# Side-chain swaps in a minibinder against MraZ

The starting design is a 92-residue, four-helix minibinder that lays its first helix across a largely hydrophobic face of the transcriptional regulator MraZ. Its second helix meets the target's C-terminal region.

Target sequence: MFRGSTQLNLDSKGRLAIPAKYRNELFANCGGNIVVTADPSRCLLIYPQPVWEPIEKKLSGFSSFNPQIRSLQRLIIGNACDVEMDGSGRILISAPLRQFAGLQKEVVLAGQGEKFELWDMAKWDLEIDTATACKDGDIPPELEGFSL

Starting binder: NPDEAVGSMFVTLLARYLKAQARRQEAAGDPQAAEKLRKVTLLSAVILRNGEFTAQTADDVQAVLAVPESEQVDRGLELIRRLYREVKRASQ

The two are predicted to dock like this:
């Protein structure tokens, strides 16, 4: 179960060093076999391969007649890349996926239960700011009627 | 759980799509579009951070995307409001 966030740097080749606290669990769960793909929020999703497989199967089962659902399938399944964590605990993030997510040198790896999200650091800060605007019951006046 | 993961992906898709459509309506002069954009932005962020998704979630998003394009922002915002109410109820 992955939780918490870690600020990391991509190296010049686009490799990400997985924090040591997750490496043993990843090797035990999936032998270092990982799937990286795109998400509509313009971050990357990182799954142990056994976790990814039933998700891929379920997503593939939706009708492709709707253009937005077809685009979602194309985005998430079509960009999915199998990668193997190397002996130093690094995974390669492909250039197309880095470009999709707008990843610069500074990134955030966020544990989200059975997966990670990989965010550009500036985008992650914006996502946190948006979420906390409503966190402590500080609800804009026009939203209060939704809670009643 | 694949249903929750896929449900989350569908809500993320919906939120981004509705923001884009609300921006287009604002550019076309709809006086309510800026407020709709703000509501989608704020509520979806809370839902995605705190919400629970089921197999029904993806089906509900599909239903919104199946209506005529001119109705999708309003229908999508209705779904987002419902999901937000579920988050608020569960947090009490």
């Amino acid at each position: 179960m992955f939780r918490g966030s870690t600020q990391l740097n991509l190296d010049s080749k686009g490799r990400l060093a997985i924090p040591a606290k997750y490496r043993n669990e990843l090797f035990a769960n999936c032998g270092g076999n990982i799937v990286v793909t795109a998400d509509p929020s313009r971050c990357l999703l990182i799954y142990p391969q056994p976790v990814w497989e039933p998700i891929e199967k379920k997503l593939s089962g939706f009708s492709s007649f709707n253009p937005q659902i077809r685009s979602l399938q194309r985005l998430i399944i079509g960009n999915a890349c199998d990668v193997e964590m190397d002996g130093s605990g690094r995974i390669l993030i492909s250039a197309p996926l880095r470009q999709f997510a707008g990843l610069q040198k500074e990134v955030v790896l966020a544990g989200q239960g059975e997966k990670f999200e990989l965010w550009d650091m500036a985008k992650w800060d914006l996502e946190i700011d948006t979420a906390t605007a409503c966190k402590d019951g500080d609800i804009p006046p026009e939203l209060e009627g939704f809670s009643l | 759980n694949p249903d929750e993961a896929v449900g989350s992906m569908f809500v993320t898709l919906l939120a981004r799509y509705l923001k884009a459509q609300a921006r287009r309506q604002e550019a076309a002069g709809d006086p309510q579009a800026a407020e709709k954009l703000r509501k989608v932005t704020l509520l979806s962020a809370v839902i995605l951070r705190n919400g629970e998704f089921t197999a029904q979630t993806a089906d509900d998003v599909q239903a919104v995307l199946a209506v005529p394009e001119s109705e999708q922002v309003d229908r999508g915002l209705e779904l987002i409001r419902r999901l937000y109410r579920e988050v608020k109820r569960a947090s009490q």

On helix 1, the binder's Val6, Met9 and Phe10 cover target Ile55, Leu59, Phe62, Ile69, Leu72 and Ile76. The structures and binding effects described here, however plausible, are computed rather than measured. Each trial makes swaps in the best binder so far, called the template.

## Trial 1: M9F/R49Q

The M9F/R49Q variant's predicted grip is no tighter or looser than the template's. On helix 1, Phe9 keeps methionine's contacts with target Ile55 and Ile76 and adds Leu45, Leu59 and Leu72. On helix 2, Gln49 removes a positive charge near target Lys135. Both look helpful, so the contacts don't explain the tie, and the template stays.

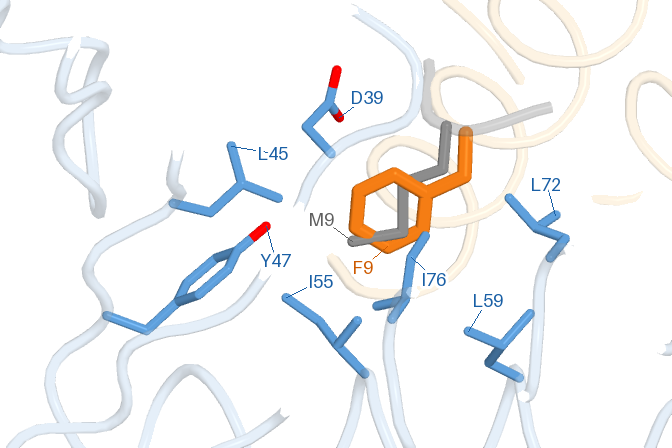
M9F among target Leu45, Ile55, Leu59, Leu72 and Ile76, with the old side chain gray, the new one orange and target residues blue. Throughout, dashed lines are the polar contacts of just the one model drawn; the discussion ignores those that don't recur across predictions.

## Trial 2: M9V/R38M

Set against the template, M9V/R38M shows inferior modelled binding. The binder's Val9 touches target Leu72 and Ile76 but loses Ile55, while Met38 on helix 2 rests against target Glu142 without arginine's salt bridge. Either the shorter reach or the lost charge could be responsible, and neither swap is kept.

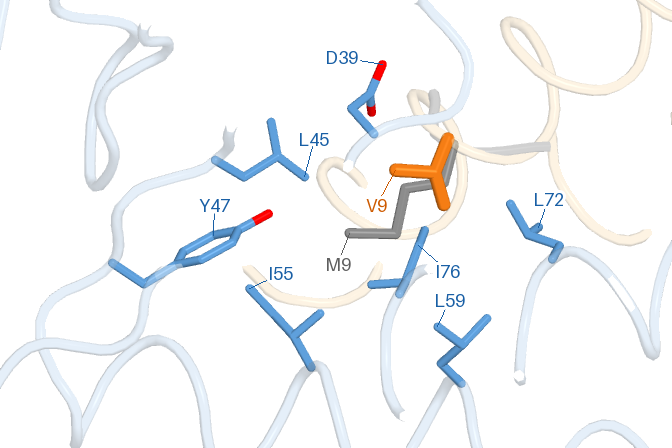
M9V near target Ile55, Leu72 and Ile76.

## Trial 3: T12I/Y84D

T12I/Y84D is predicted to bind about equally well, so the template stands. The binder shifts, and Ile12 on helix 1 keeps target Pro40 but loses Ser41. On helix 4, Tyr84 only grazes target Ile139, which may be why an aspartate with no lasting contact is tolerated.

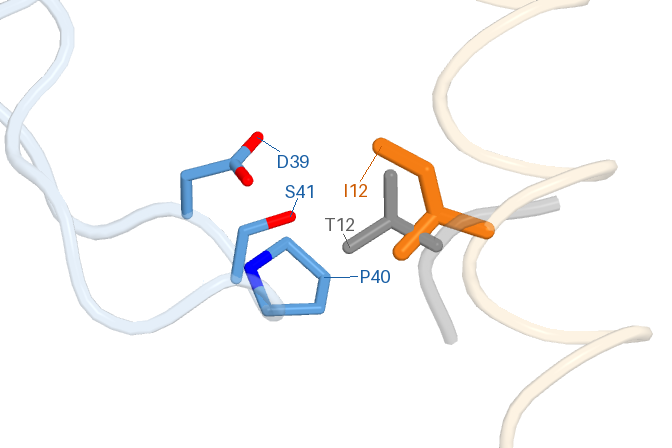
T12I beside target Asp39, Pro40 and Ser41.

## Trial 4: N1R/R16L

The computed verdict on N1R/R16L is strongly detrimental. The binder's Asn1 has a backbone hydrogen bond with target Glu114, and its Arg16 bonds to the backbone of target Pro40. Both bonds vanish and the binder docks differently, with Arg1 against target Met1 and Glu114, and Leu16 against target Leu72. Those polar links may help position helix 1. The pair is dropped.

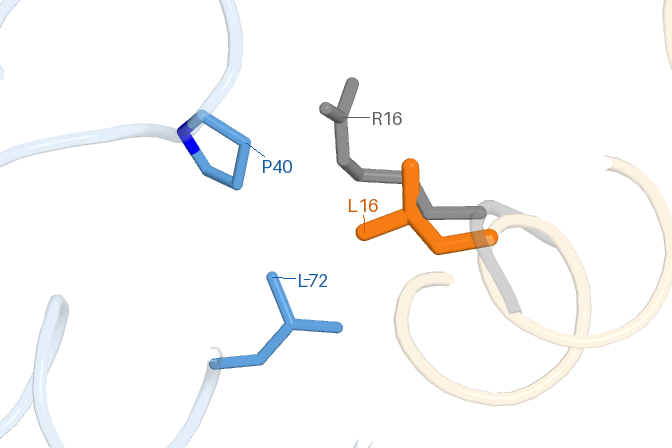
R16L with target Pro40 and Leu72, the old binder overlaid on the new pose.

## Trial 5: P2Y/V46Q

One would expect P2Y/V46Q to bind far more weakly than the template. The binder's Pro2 starts helix 1 against target Pro54 and Ile55, whereas tyrosine meets Pro50, Val51 and Pro54. On helix 2, polar Gln46 trades valine's contact with target Cys134 for Leu148. The binder slides and its Asp3 loses a salt bridge to target Lys58, a plausible part of the cost. Neither swap survives.

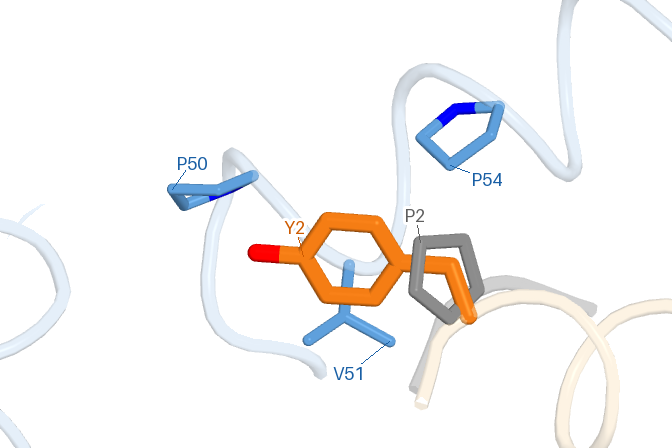
P2Y with target Pro50, Val51 and Pro54, the old binder overlaid on the new pose.

## Trial 6: T12L/Y84S

It would seem that T12L/Y84S leaves predicted affinity where it was. In a shifted pose, the binder's Leu12 holds target Pro40 without Ser41, and its Ser84 brushes target Glu142 instead of Ile139. Extra hydrophobic bulk at position 12 again brings no evident benefit, and the template is unchanged.

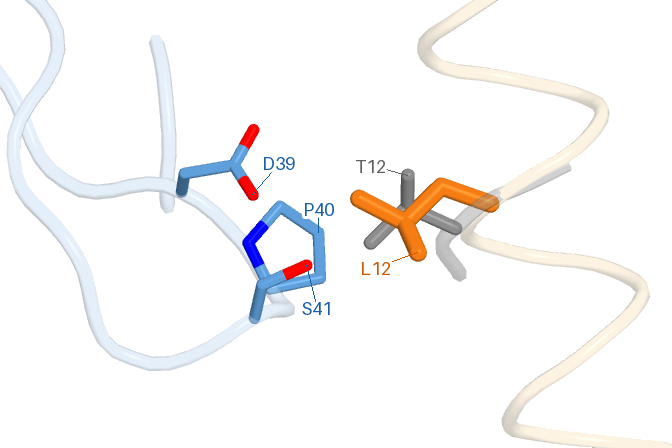
T12L beside target Asp39, Pro40 and Ser41.

## Trial 7: Y84M/S91R

The modelled grip of Y84M/S91R is slightly tighter than before. Where tyrosine hardly engages, the binder's flexible Met84 lies against target Glu142, Leu143 and Phe146. Its Arg91 replaces an idle serine, leaning on target Phe146 and hydrogen-bonding to the backbone of Ser147. Together they appear to fasten helix 4 to the target's tail, and both enter the template.

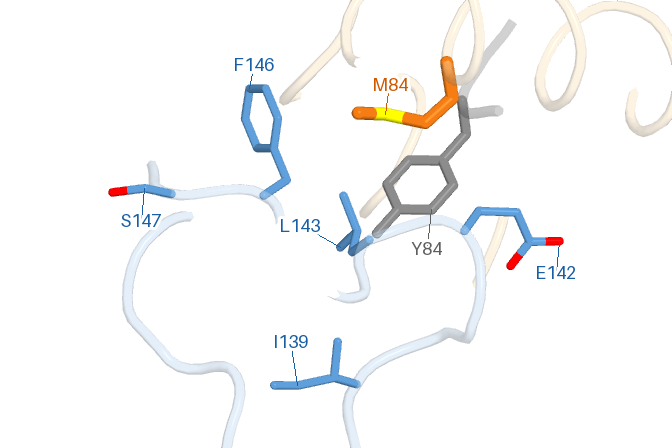
Y84M with target Ile139, Glu142, Leu143 and Phe146.

## Trial 8: R16E/N50Y

Compared with the new template, R16E/N50Y has superior predicted binding. The binder's Glu16 gives up the hydrogen bond to target Pro40 but sits against Pro40 and Ser41, and it removes a like charge near target Arg42. On helix 2, Tyr50 keeps asparagine's contact with target Phe146 and reaches Leu148 too. Less repulsion and broader packing could each contribute, and both swaps are carried forward.

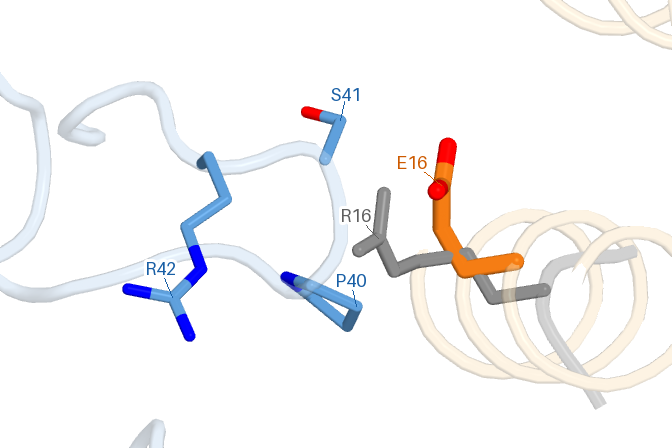
R16E near target Pro40, Ser41 and Arg42.

## Trial 9: S8R/L13F

S8R/L13F probably binds slightly better, going by the prediction. On helix 1, the larger Phe13 adds target Pro40 to leucine's contacts with Gln68 and Leu72. The binder's Arg8 replaces a serine with no stable contact and puts a like charge near target Lys115. The ring looks the likelier help, though neither swap is tested alone. Both join the template.

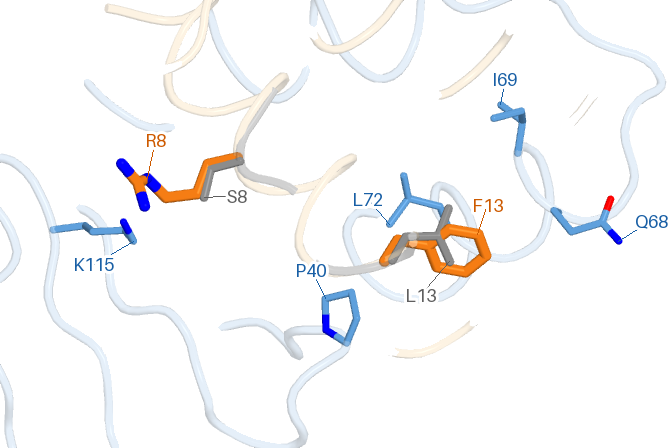
L13F and S8R with target Pro40, Gln68, Leu72 and Lys115.

## Trial 10: P2W/L65Q

For P2W/L65Q, the computed verdict is detrimental. The binder's Trp2 adds target Lys58 to proline's contacts, while Gln65 on helix 3 exchanges a backbone hydrogen bond with target Asn66 for a bond to Gln68. Binder Asn1, Asp3 and Val6 each lose a contact, suggesting that a bulky ring unsettles the start of helix 1. The template stays.

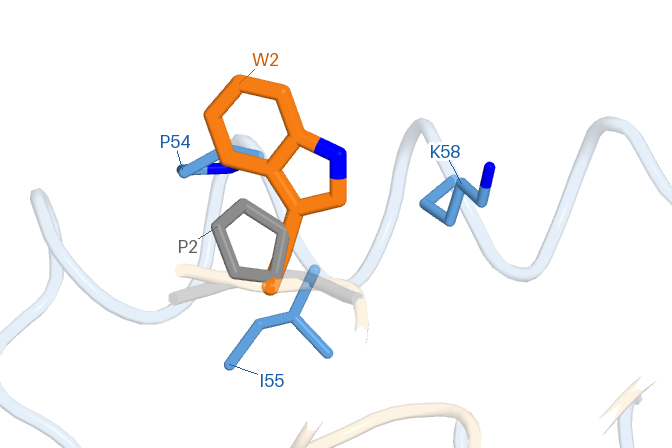
P2W against target Pro54, Ile55 and Lys58.

## Trial 11: Y17Q/Q62W

Y17Q/Q62W would be expected to bind just as tightly as the template. On helix 3, Trp62 keeps target Phe62 and Ile69 and adds Ser63 and Ser64, but on helix 1, Gln17 nearly loses tyrosine's hold on target Gln68. Gain and loss may cancel, and neither swap is adopted.

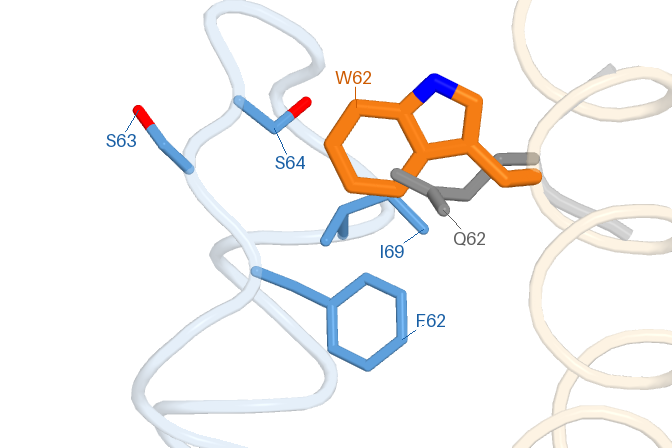
Q62W with target Phe62, Ser63, Ser64 and Ile69.

## Trial 12: F10E/R91S

F10E/R91S appears to leave modelled affinity lower. The binder's Phe10 touches target Leu59, Phe62, Ile69 and Leu72, while glutamate retains only Phe62 and brings a charge to a greasy patch. Binder Ser91 still meets target Phe146 but lacks the bond to Ser147. Both losses may matter, and the pair is discarded.

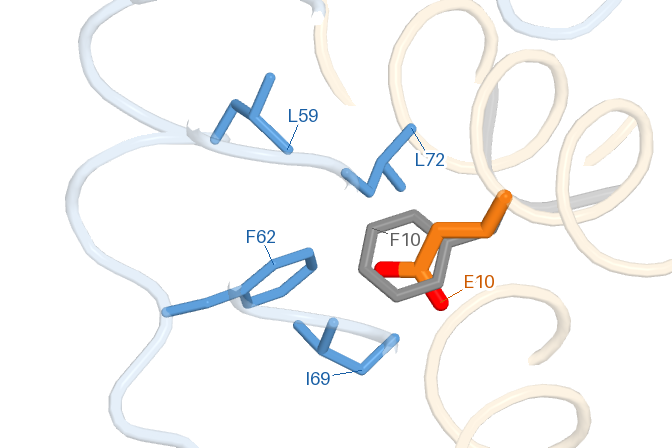
F10E among target Leu59, Phe62, Ile69 and Leu72.

## Trial 13: N1G/T12V

With N1G/T12V, the predicted grip is neither tighter nor looser. The binder's Gly1 preserves the backbone hydrogen bond with target Glu114, which needs no binder side chain. Its Val12, shaped much like threonine, keeps target Pro40 and Ser41. The template remains as it is.

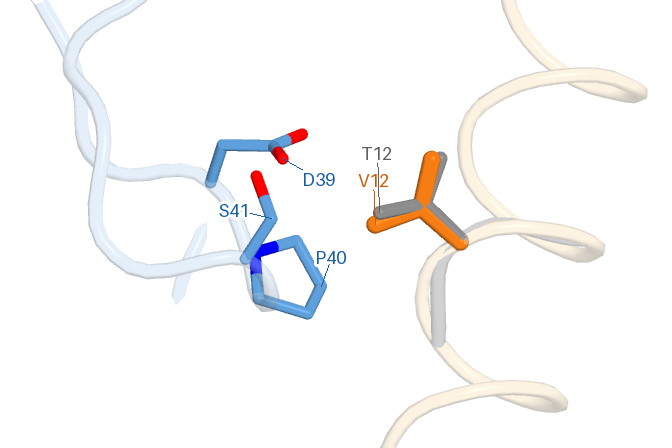
T12V beside target Asp39, Pro40 and Ser41.

## Trial 14: V6Y/Y50I

Set against the template, V6Y/Y50I is far inferior in computed binding. The binder's Tyr6 keeps target Lys58 and Leu59 but loses Phe62, and binder Pro2, Asp3 and Phe10 also shed contacts, as if the ring were too big for valine's place. On helix 2, the shorter Ile50 holds target Phe146 but misses Leu148. Neither swap is kept.

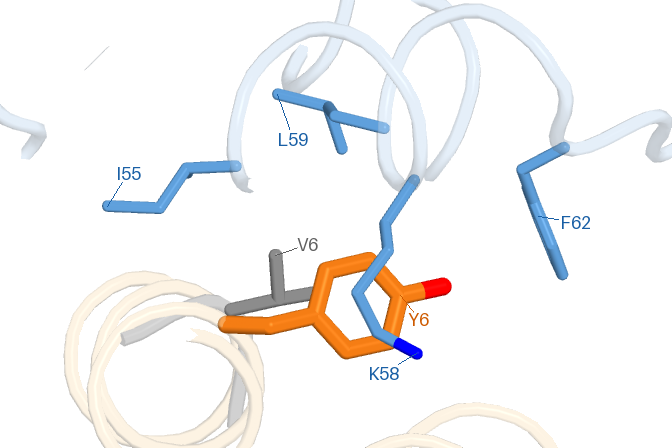
V6Y with target Ile55, Lys58, Leu59 and Phe62.

## Trial 15: A5V/T12V

A5V/T12V is predicted to bind worse, so the template holds. On helix 1, Val5 adds target Tyr47 to alanine's contact with Ile55, while Val12 loses target Ser41. Binder Asn1 also loses its bond to target Glu114, and binder Asp3 its packing against target Lys58. Since T12V is tolerated in trial 13, crowding at position 5 is the likelier cause.

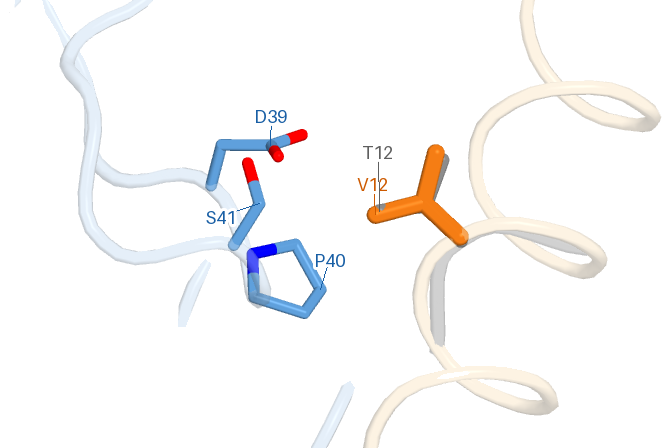
T12V near target Asp39, Pro40 and Ser41.

## Trial 16: F13Y/K39E

The modelled effect of F13Y/K39E is inconsequential. The binder's Tyr13 keeps phenylalanine's contacts, adds target Ser71 and hydrogen-bonds to target Gln68. On helix 2, Glu39 touches target Pro140 but puts a like charge near Glu142, which lysine only skims. Repulsion may offset the new bond, and neither swap is taken up.

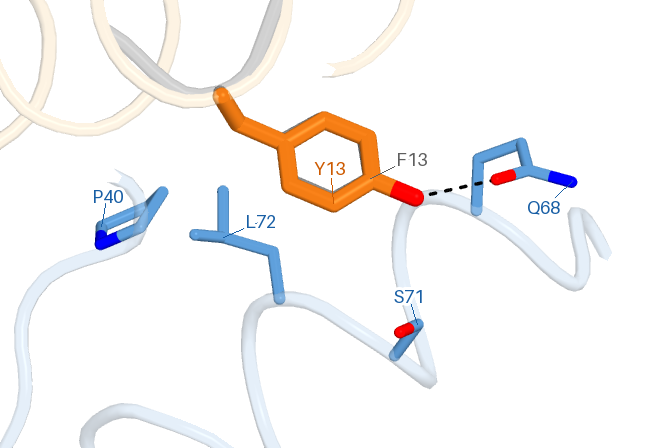
F13Y with target Pro40, Gln68, Ser71 and Leu72.

## What MraZ wants from a binder

The best design is the trial 9 variant, which carries S8R/L13F/R16E/N50Y/Y84M/S91R. It is predicted to bind far better than the start, with a confidently modelled interface.

Final binder: NPDEAVGRMFVTFLAEYLKAQARRQEAAGDPQAAEKLRKVTLLSAVILRYGEFTAQTADDVQAVLAVPESEQVDRGLELIRRLMREVKRARQ

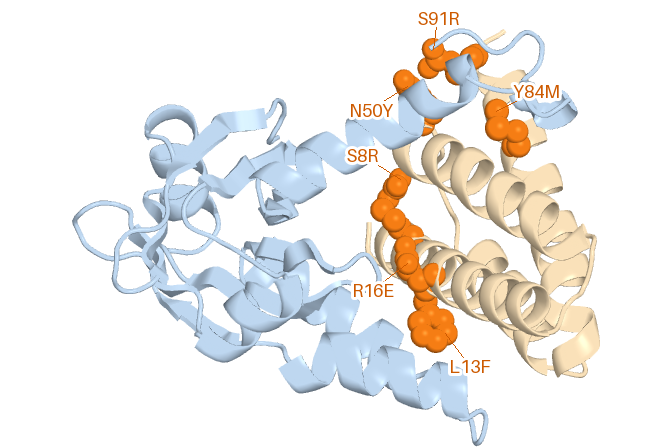
The whole final complex, with the target pale blue, the binder pale orange and side chains that differ from the start as orange spheres.

The predictions favor a hydrophobic stripe on binder helix 1, with compact Val6, flexible Met9 and aromatic Phe10 and Phe13 covering the target face from Ile55 to Ile76. Near the target's Pro40 loop, binder position 12 accepts threonine or several aliphatic residues, and glutamate seems to suit position 16, where arginine faces a like charge.

They also favor gripping the target's tail around Leu143, Phe146 and Leu148, using a ring at binder position 50, a flexible hydrophobe at 84 and a long hydrogen-bond donor at 91. Because the swaps come in pairs, these individual preferences are inferences.

The changes to avoid in the binder appear to be extra bulk at positions 2, 5 and 6, a charge at 10, and possibly a shorter side chain at 9 or leucine at 16. A larger side chain that gains contacts while its neighbors on helix 1 lose theirs tends to bring no predicted benefit.